Side-chain preferences of a minibinder against a BrnT family toxin

This site on a bacterial BrnT family toxin posed a mixed chemical problem. A helical binder had to cover exposed aromatic rings and pair with backbone groups along the strands, all while accommodating a rim of charged, mostly acidic side chains. The structures and outcomes described here were predicted by a model, and none was checked by experiment.

Target sequence: MDVLFLYRDQTFIWDGLKAVENRAKHGIRFETACEAFFDDYSMYVDATVDDERRTAVIGLSKSKKLLYVVHVERDEDQVRIVSARLATKQETKAYEDG

Starting minibinder, 89 residues: MTELEKLQAKAVEKVKEIFRRRLGEEGSRVLAEAKLHIRKHFKKVEGKGYTREEIVEELLSLIKRKFSANMSSPEKFEEAIEELRRVLQ

In silico complex, binder last:
Amino acid sequence: MDVLFLYRDQTFIWDGLKAVENRAKHGIRFETACEAFFDDYSMYVDATVDDERRTAVIGLSKSKKLLYVVHVERDEDQVRIVSARLATKQETKAYEDG
Amino acid sequence: MTELEKLQAKAVEKVKEIFRRRLGEEGSRVLAEAKLHIRKHFKKVEGKGYTREEIVEELLSLIKRKFSANMSSPEKFEEAIEELRRVLQ
């Protein structure tokens, strides 16, 4: 079941079961993941896996945790969150060097 | 519509058209995110007295910062940015 979440005038969408699974696995709520998109220093990287076209944003939450948030664009206006986790060391270095 | 709102609408239109045409799938995949950051930028500059040139150059700089790592061809991405500069001025 899709959840619509409006954050700072941007609509985010996700599957409710996926959000529960992601929180259980990674400890990151999708509501928190939305915050990464508004980090002034966030950056986008390709996250495509096996022809599944996806993008990730690397950005800070409000609590200053650096997140890696996989998402897909919907209808040019909506962002569907697929997964969210803490950034790895390599991803953190890319963010710091960018 | 104010002049700033016209510029914002034009920026959204041109980023969508140019990213699709020059960058193909890679460009098309980030249009919602680009629109998000264009909207944020125009809210930030509203009422601050910036010139059109300043608004456009800061927008292009932020687009380059946010999306260059997502693109497989730096050359095609720079060409897209240069066309954006030309059409938004």

The binder's second helix supplied most of the starting interface, running from target Arg53 past Tyr44 to Phe38 and Asp9. Its third helix lay against the strand carrying target Tyr44, and its first reached target Glu76. Substitutions always refer to the binder. Each mutant was built on the incumbent, the best design up to that point, and compared with it.

The first mutant, R20P/F67Y, changed Arg20 in the first helix, which formed a salt bridge with target Glu76, and Phe67 in the third, which rested against target Tyr44. It scored far below the starting design. The model could not place it reliably. Proline may have disrupted the helix, or the added hydroxyl may have fitted poorly.

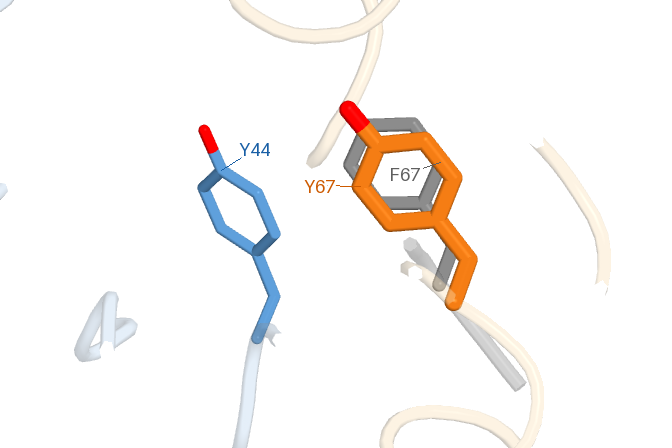
F67Y beside target Tyr44, with the old side chain gray, the new one orange and target residues blue. Dashes in these pictures mark polar contacts in a single prediction; only those that persist from model to model count as bonds in the text.

R20K/A32Y shortened the same arginine and enlarged Ala32, which sat in the second helix against target Glu73, Glu76 and Asp77. The pair was predicted to destabilize the complex greatly. Tyr32 reached further, to target Gln10, Gln78 and Val79, but binder Lys20 held no lasting contact and Lys16 lost its bridge to target Glu76. The bulky ring may have displaced neighboring interactions.

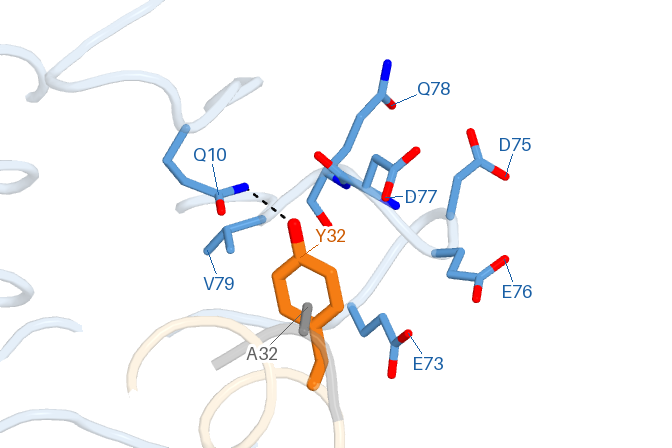
A32Y among target Gln10, Glu73, Glu76, Asp77, Gln78 and Val79.

In the second helix, Arg29 paired with target Asp46 and lay along Arg53, while binder His37 touched and hydrogen-bonded to target Tyr44. Replacing both, in R29F/H37F, made binding much less likely by the model. No dependable arrangement emerged, perhaps because phenylalanine could supply neither polar interaction.

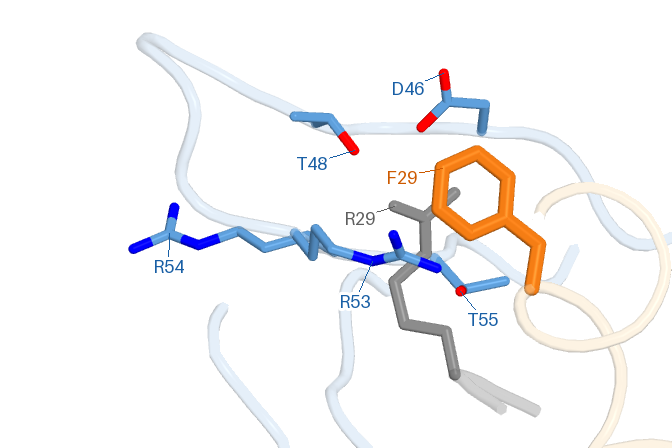
R29F with target Asp46, Thr48, Arg53, Arg54 and Thr55.

E33R/R39Y altered the same helix at Glu33, which contacted target Tyr44 and His71, and at Arg39, which hydrogen-bonded to target Gln10 and the Asp9 backbone. Predicted binding was far weaker. The complex was too uncertain to inspect, and neither substitution could be blamed alone.

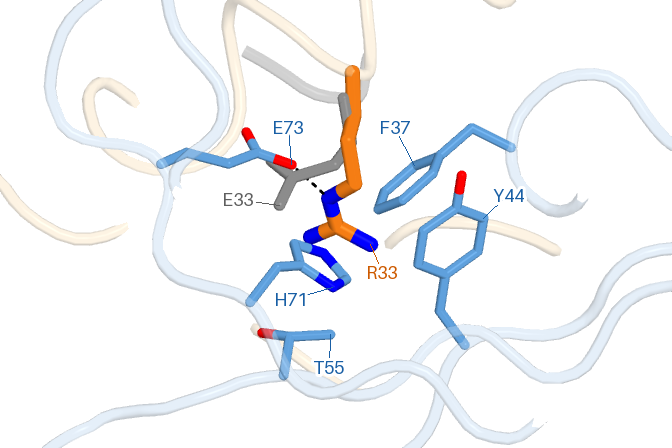
E33R with target Phe37, Tyr44, Thr55, His71 and Glu73.

K35Y/F67Y replaced Lys35, the second-helix partner of target Asp77, and added a hydroxyl to the ring facing target Tyr44. It scored far below the incumbent and could not be positioned with confidence. Sharing F67Y with the first mutant cast suspicion on that substitution, although the lost salt bridge could also have been responsible.

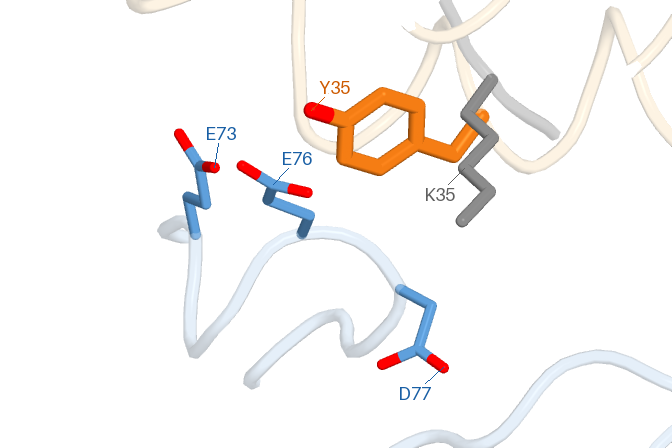
K35Y with target Glu73, Glu76 and Asp77.

Further along the second helix, Lys40 bonded to the backbone of target Phe38 and formed a salt bridge with Asp40. K40R was predicted to stabilize the complex and became the incumbent. Arginine kept these interactions and also lay against Phe38, while binder Arg29 gained a hydrogen bond to the target Arg54 backbone. The added packing plausibly outweighed the nearby positive charge of target Arg8.

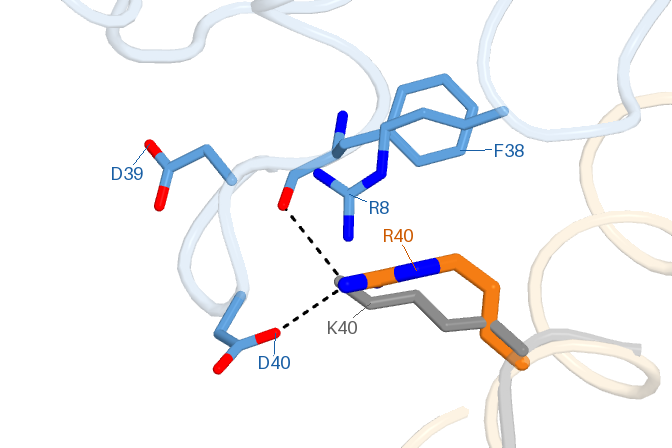
K40R with target Arg8, Phe38, Asp39 and Asp40.

E25D shortened Glu25, near the start of the second helix, which leaned on target Arg53 and paired with its charge. The mutant scored about level with the incumbent and was not adopted. Aspartate made the same contacts, suggesting that the length of this acid mattered little.

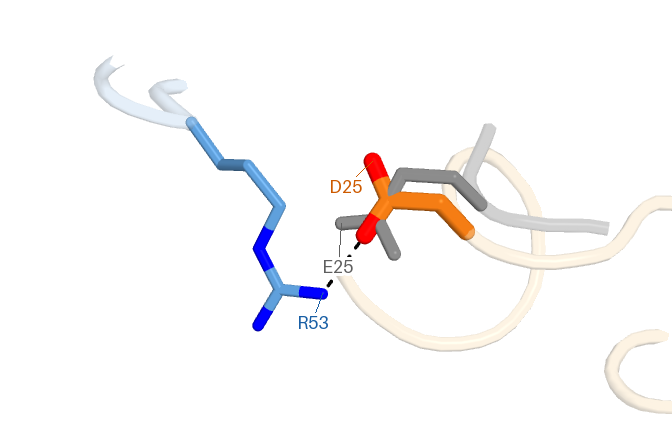
E25D beside target Arg53.

E25G/K44Y removed that acid and replaced binder Lys44, a second-helix partner of target Asp40. This mutant was predicted to bind much more weakly. Neither new residue engaged the target consistently, and binder Arg29 lost its links to target Asp46, Thr48 and Arg54. The missing salt bridges probably hurt, and glycine may also have loosened the helix.

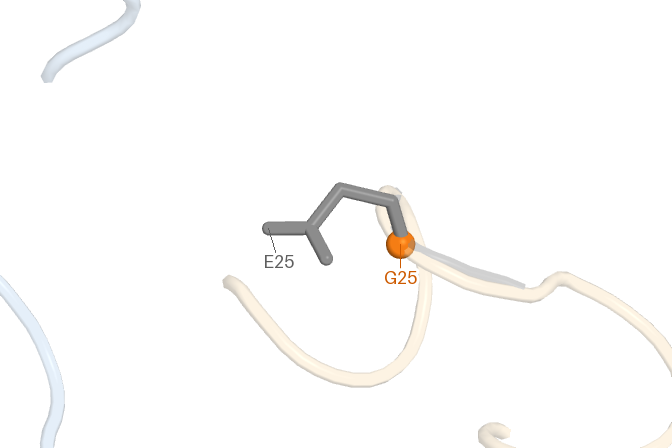
E25G, with the old binder laid onto the new pose and no target residue near enough to draw.

E25W/F67L put tryptophan in place of the glutamate facing target Arg53, and leucine in place of the ring against target Tyr44. It fell far below the incumbent. With no trustworthy placement to examine, the loss of a charge pair and of aromatic packing remained only possible causes.

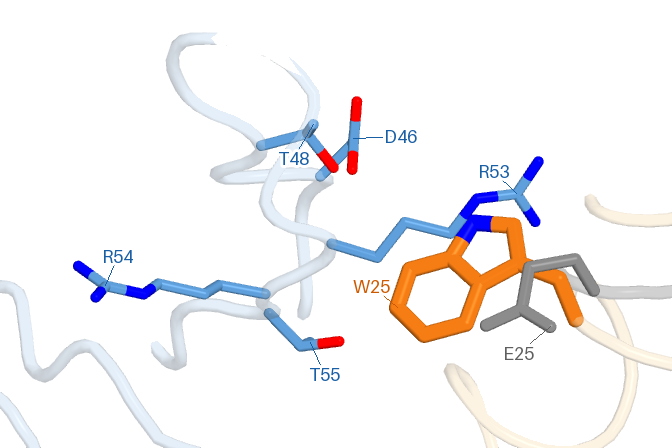
E25W with target Asp46, Thr48, Arg53, Arg54 and Thr55.

E33P replaced the second-helix glutamate that lay against target Tyr44 and hydrogen-bonded to His71. Predicted to bind more tightly, it became the incumbent. Proline kept the Tyr44 contact and gave up His71. Binder Arg29 and Asn70 both gained hydrogen bonds to target Thr55, with Arg29 releasing target Thr48. Proline usually strains a helix, but a smaller, uncharged residue may have let this one settle closer to an acidic surface.

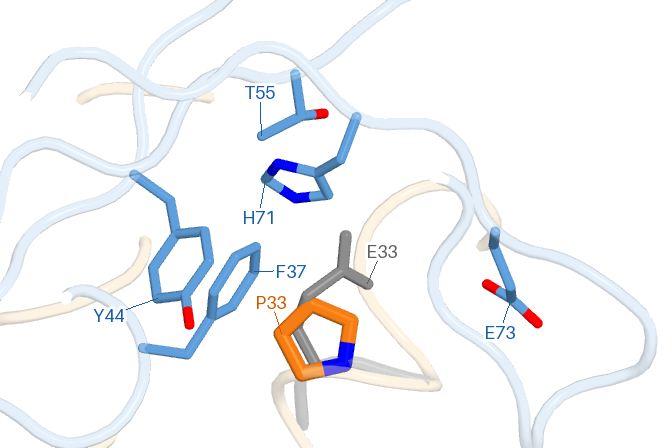
E33P with target Phe37, Tyr44, Thr55, His71 and Glu73.

R29Q/N70Y changed Arg29, which paired with target Asp46 and touched Arg53 through Thr55, and third-helix Asn70, which contacted target Tyr44 through Asp46 as well as Thr55. The mutant scored above the incumbent, and both substitutions were carried forward. Tyr70 retained the backbone hydrogen bond to target Tyr44 and spread its ring over Tyr44, Val45, Asp46 and Thr55. Gln29 stayed against target Arg53 and bonded to the Glu73 backbone, while binder Glu26 and Val30 picked up target Arg53 and Thr55, respectively. Broader packing, less repulsion near Arg53, or both could explain the gain.

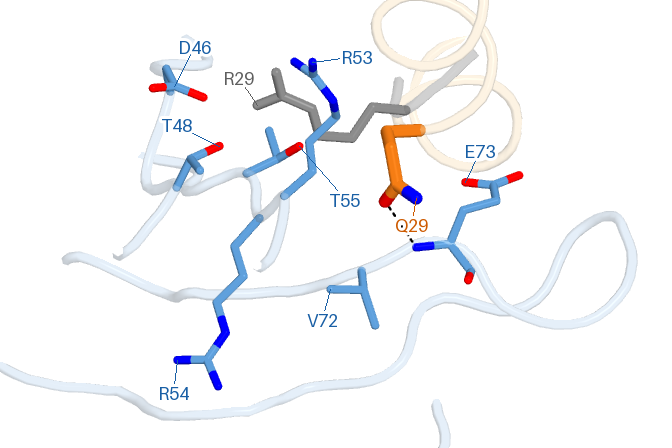
R29Q with target Asp46, Arg53, Arg54, Thr55 and Glu73.

P33T/R40E revisited Pro33, then touching target Tyr44 and Val79, and binder Arg40, which engaged target Phe38 and Asp40 close to Arg8. The pair was predicted to stabilize the complex and became the incumbent. Thr33 nestled against target Phe37 and Tyr44 and hydrogen-bonded to Glu73 through both side chain and backbone, something proline could not do. Glu40 kept the Phe38 packing and formed a salt bridge with Arg8. Binder Leu31, Ala32 and Lys43 gained contacts as Glu26, Gln29 and Val30 lost some. Either the new hydrogen bonds or the reversed charge may have been decisive.

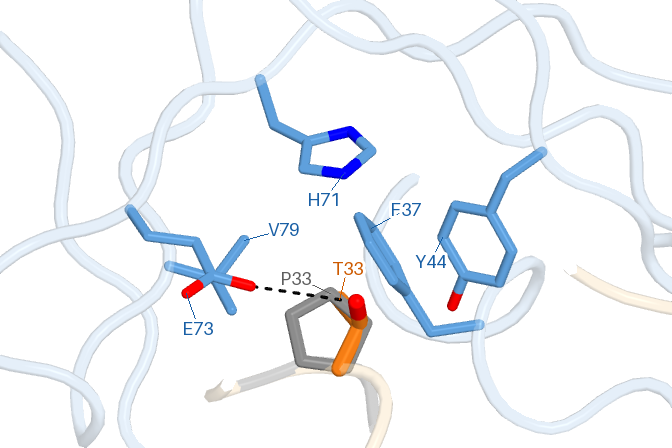
P33T with target Phe37, Tyr44, His71, Glu73 and Val79.

In the third helix, Lys66 hydrogen-bonded to the backbone of target Asp39, Asp40 and Ser42, and both it and binder Phe67 leaned on target Tyr44. K66R/F67I was predicted to bind more weakly. Arginine preserved most of the lysine's network, apart from the Ser42 backbone bond, whereas isoleucine made no persistent contact. Losing the ring seemed the likelier cause.

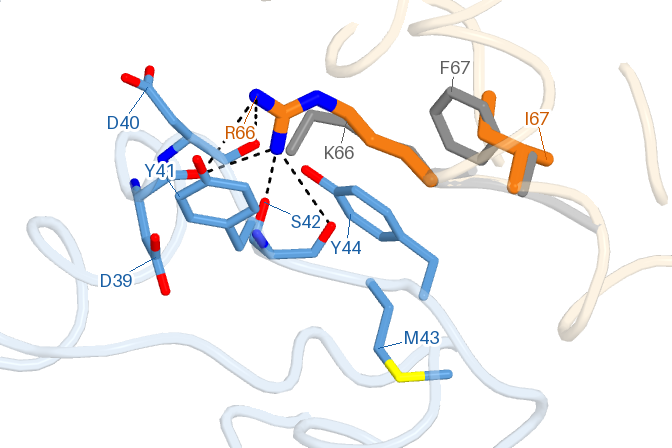
K66R/F67I along target Asp39, Asp40, Tyr41, Ser42, Met43 and Tyr44.

V30S/F67N put small polar residues at second-helix Val30, which grazed target Thr55 and Glu73, and at the phenylalanine against target Tyr44. By the model, it was far less likely to bind. Ser30 only brushed Glu73, and Asn67 had no consistent partner. This again suggested a need for the ring, though serine may have contributed.

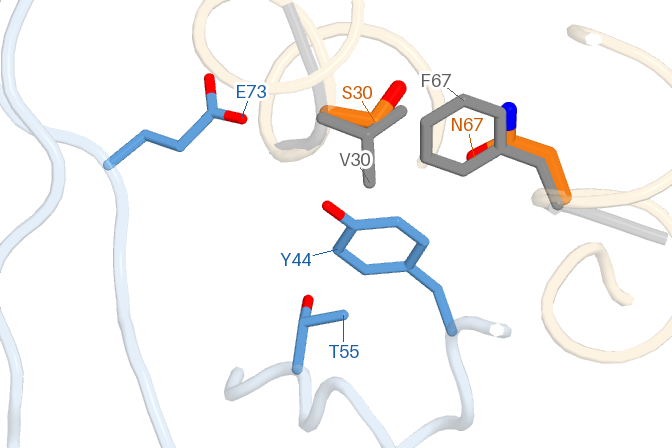
V30S/F67N with target Tyr44, Thr55 and Glu73.

E26S/L36Y changed two second-helix residues: Glu26, at the fringe of target Arg53, and Leu36, seated against target Gln10 and Phe38. It scored far below the incumbent. Ser26 hydrogen-bonded to Arg53, but Tyr36 kept only Phe38, and binder Arg39 and Glu40 lost their packing against target Asp9 and Phe38. The larger ring may have crowded a patch that leucine fitted well.

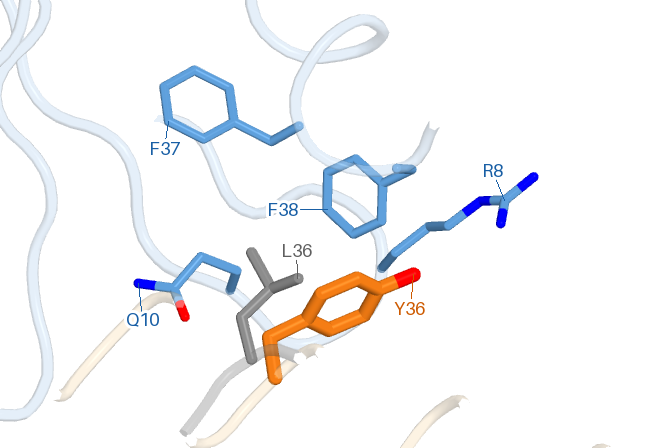
L36Y with target Arg8, Gln10, Phe37 and Phe38.

R65H replaced a third-helix arginine that made only glancing contact with target Asp40 and Met43. Predicted binding was essentially unchanged, and the incumbent stayed. Histidine bonded to the backbone of target Tyr41 and Ser42 and lay against Tyr41 and Gly98. Why these added contacts brought no benefit was unclear.

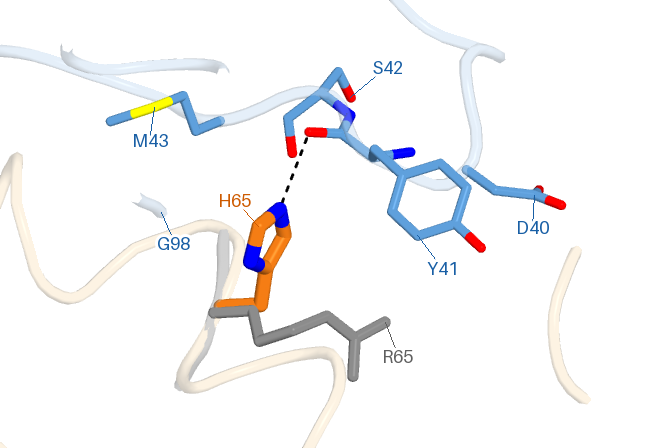
R65H with target Asp40, Tyr41, Ser42, Met43 and Gly98.

A69K lengthened an alanine on the same helix that skimmed target Met43, Tyr44 and Val45. It scored on a par with the incumbent and was not kept. Lysine rested on Met43 without finding a charged partner, consistent with a tolerant edge position.

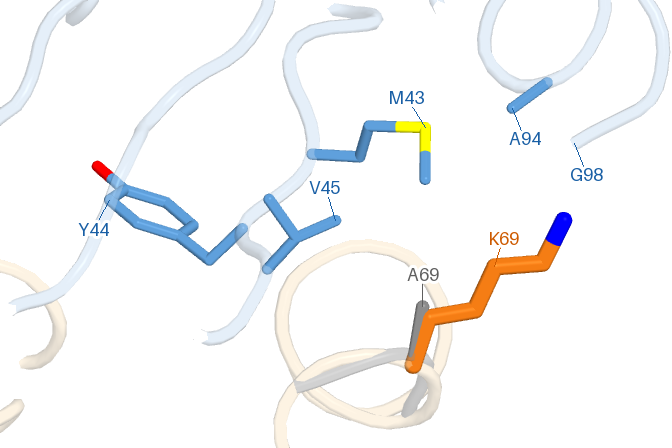
A69K with target Met43, Tyr44, Val45, Ala94 and Gly98.

L31H/K66D replaced second-helix Leu31, which touched target Glu76 and bonded through its backbone to Glu73, and the lysine that reached into the target loop from Asp39 to Ser42. The pair was predicted to destabilize the complex severely, and no credible binding arrangement was found. A short acid would probably be repelled by that loop's carbonyls and carboxylates, although the histidine's effect could not be separated.

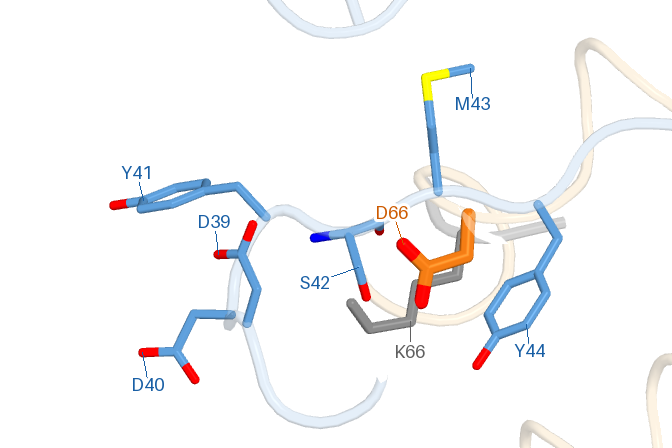
K66D, laid onto the earlier design's pose, with target Asp39, Asp40, Tyr41, Ser42, Met43 and Tyr44.

The best design overall was the one produced by P33T/R40E, which differed from the start by R29Q/E33T/K40E/N70Y. It scored far above the starting design, and its interface was predicted with confidence.

Final sequence: MTELEKLQAKAVEKVKEIFRRRLGEEGSQVLATAKLHIREHFKKVEGKGYTREEIVEELLSLIKRKFSAYMSSPEKFEEAIEELRRVLQ

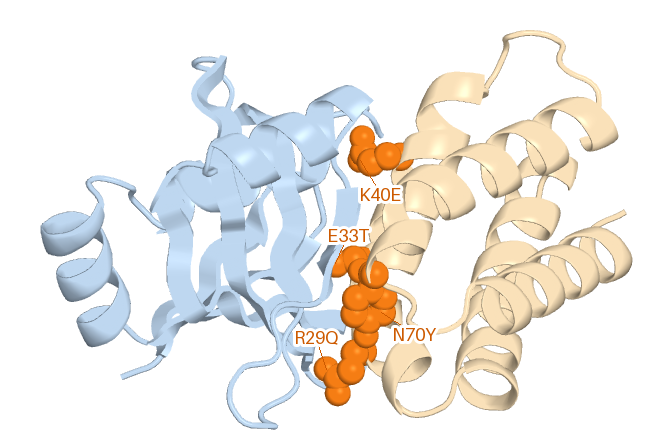
The final complex, with the target pale blue, the binder pale orange and the side chains that differ from the start shown as orange spheres.

The predictions favored a binder that surrounded target Tyr44, using Thr33 and His37 from the second helix and Lys66, Phe67 and Tyr70 from the third. Position 33 did best with a small, uncharged residue, position 66 with a lysine donating hydrogen bonds to the target loop, and position 70 with an aromatic ring, though that ring arrived together with neutral Gln29. Beside target Phe38, the favored residues were leucine at 36 and, at 40, a side chain that combined packing with a salt bridge, whether to target Asp40 or Arg8. Around the rim, the best design kept an acid at 25 near target Arg53 and basic residues at 16, 20, 35, 43 and 44 facing target acids.

The predictions disfavored every mutant that replaced Phe67 or Lys66, as well as those that put bulky rings at 32 or 36 or traded charged rim residues for aromatics. All of these came as paired substitutions, so the warnings about individual positions remained inferences, with the most consistent evidence favoring phenylalanine at 67.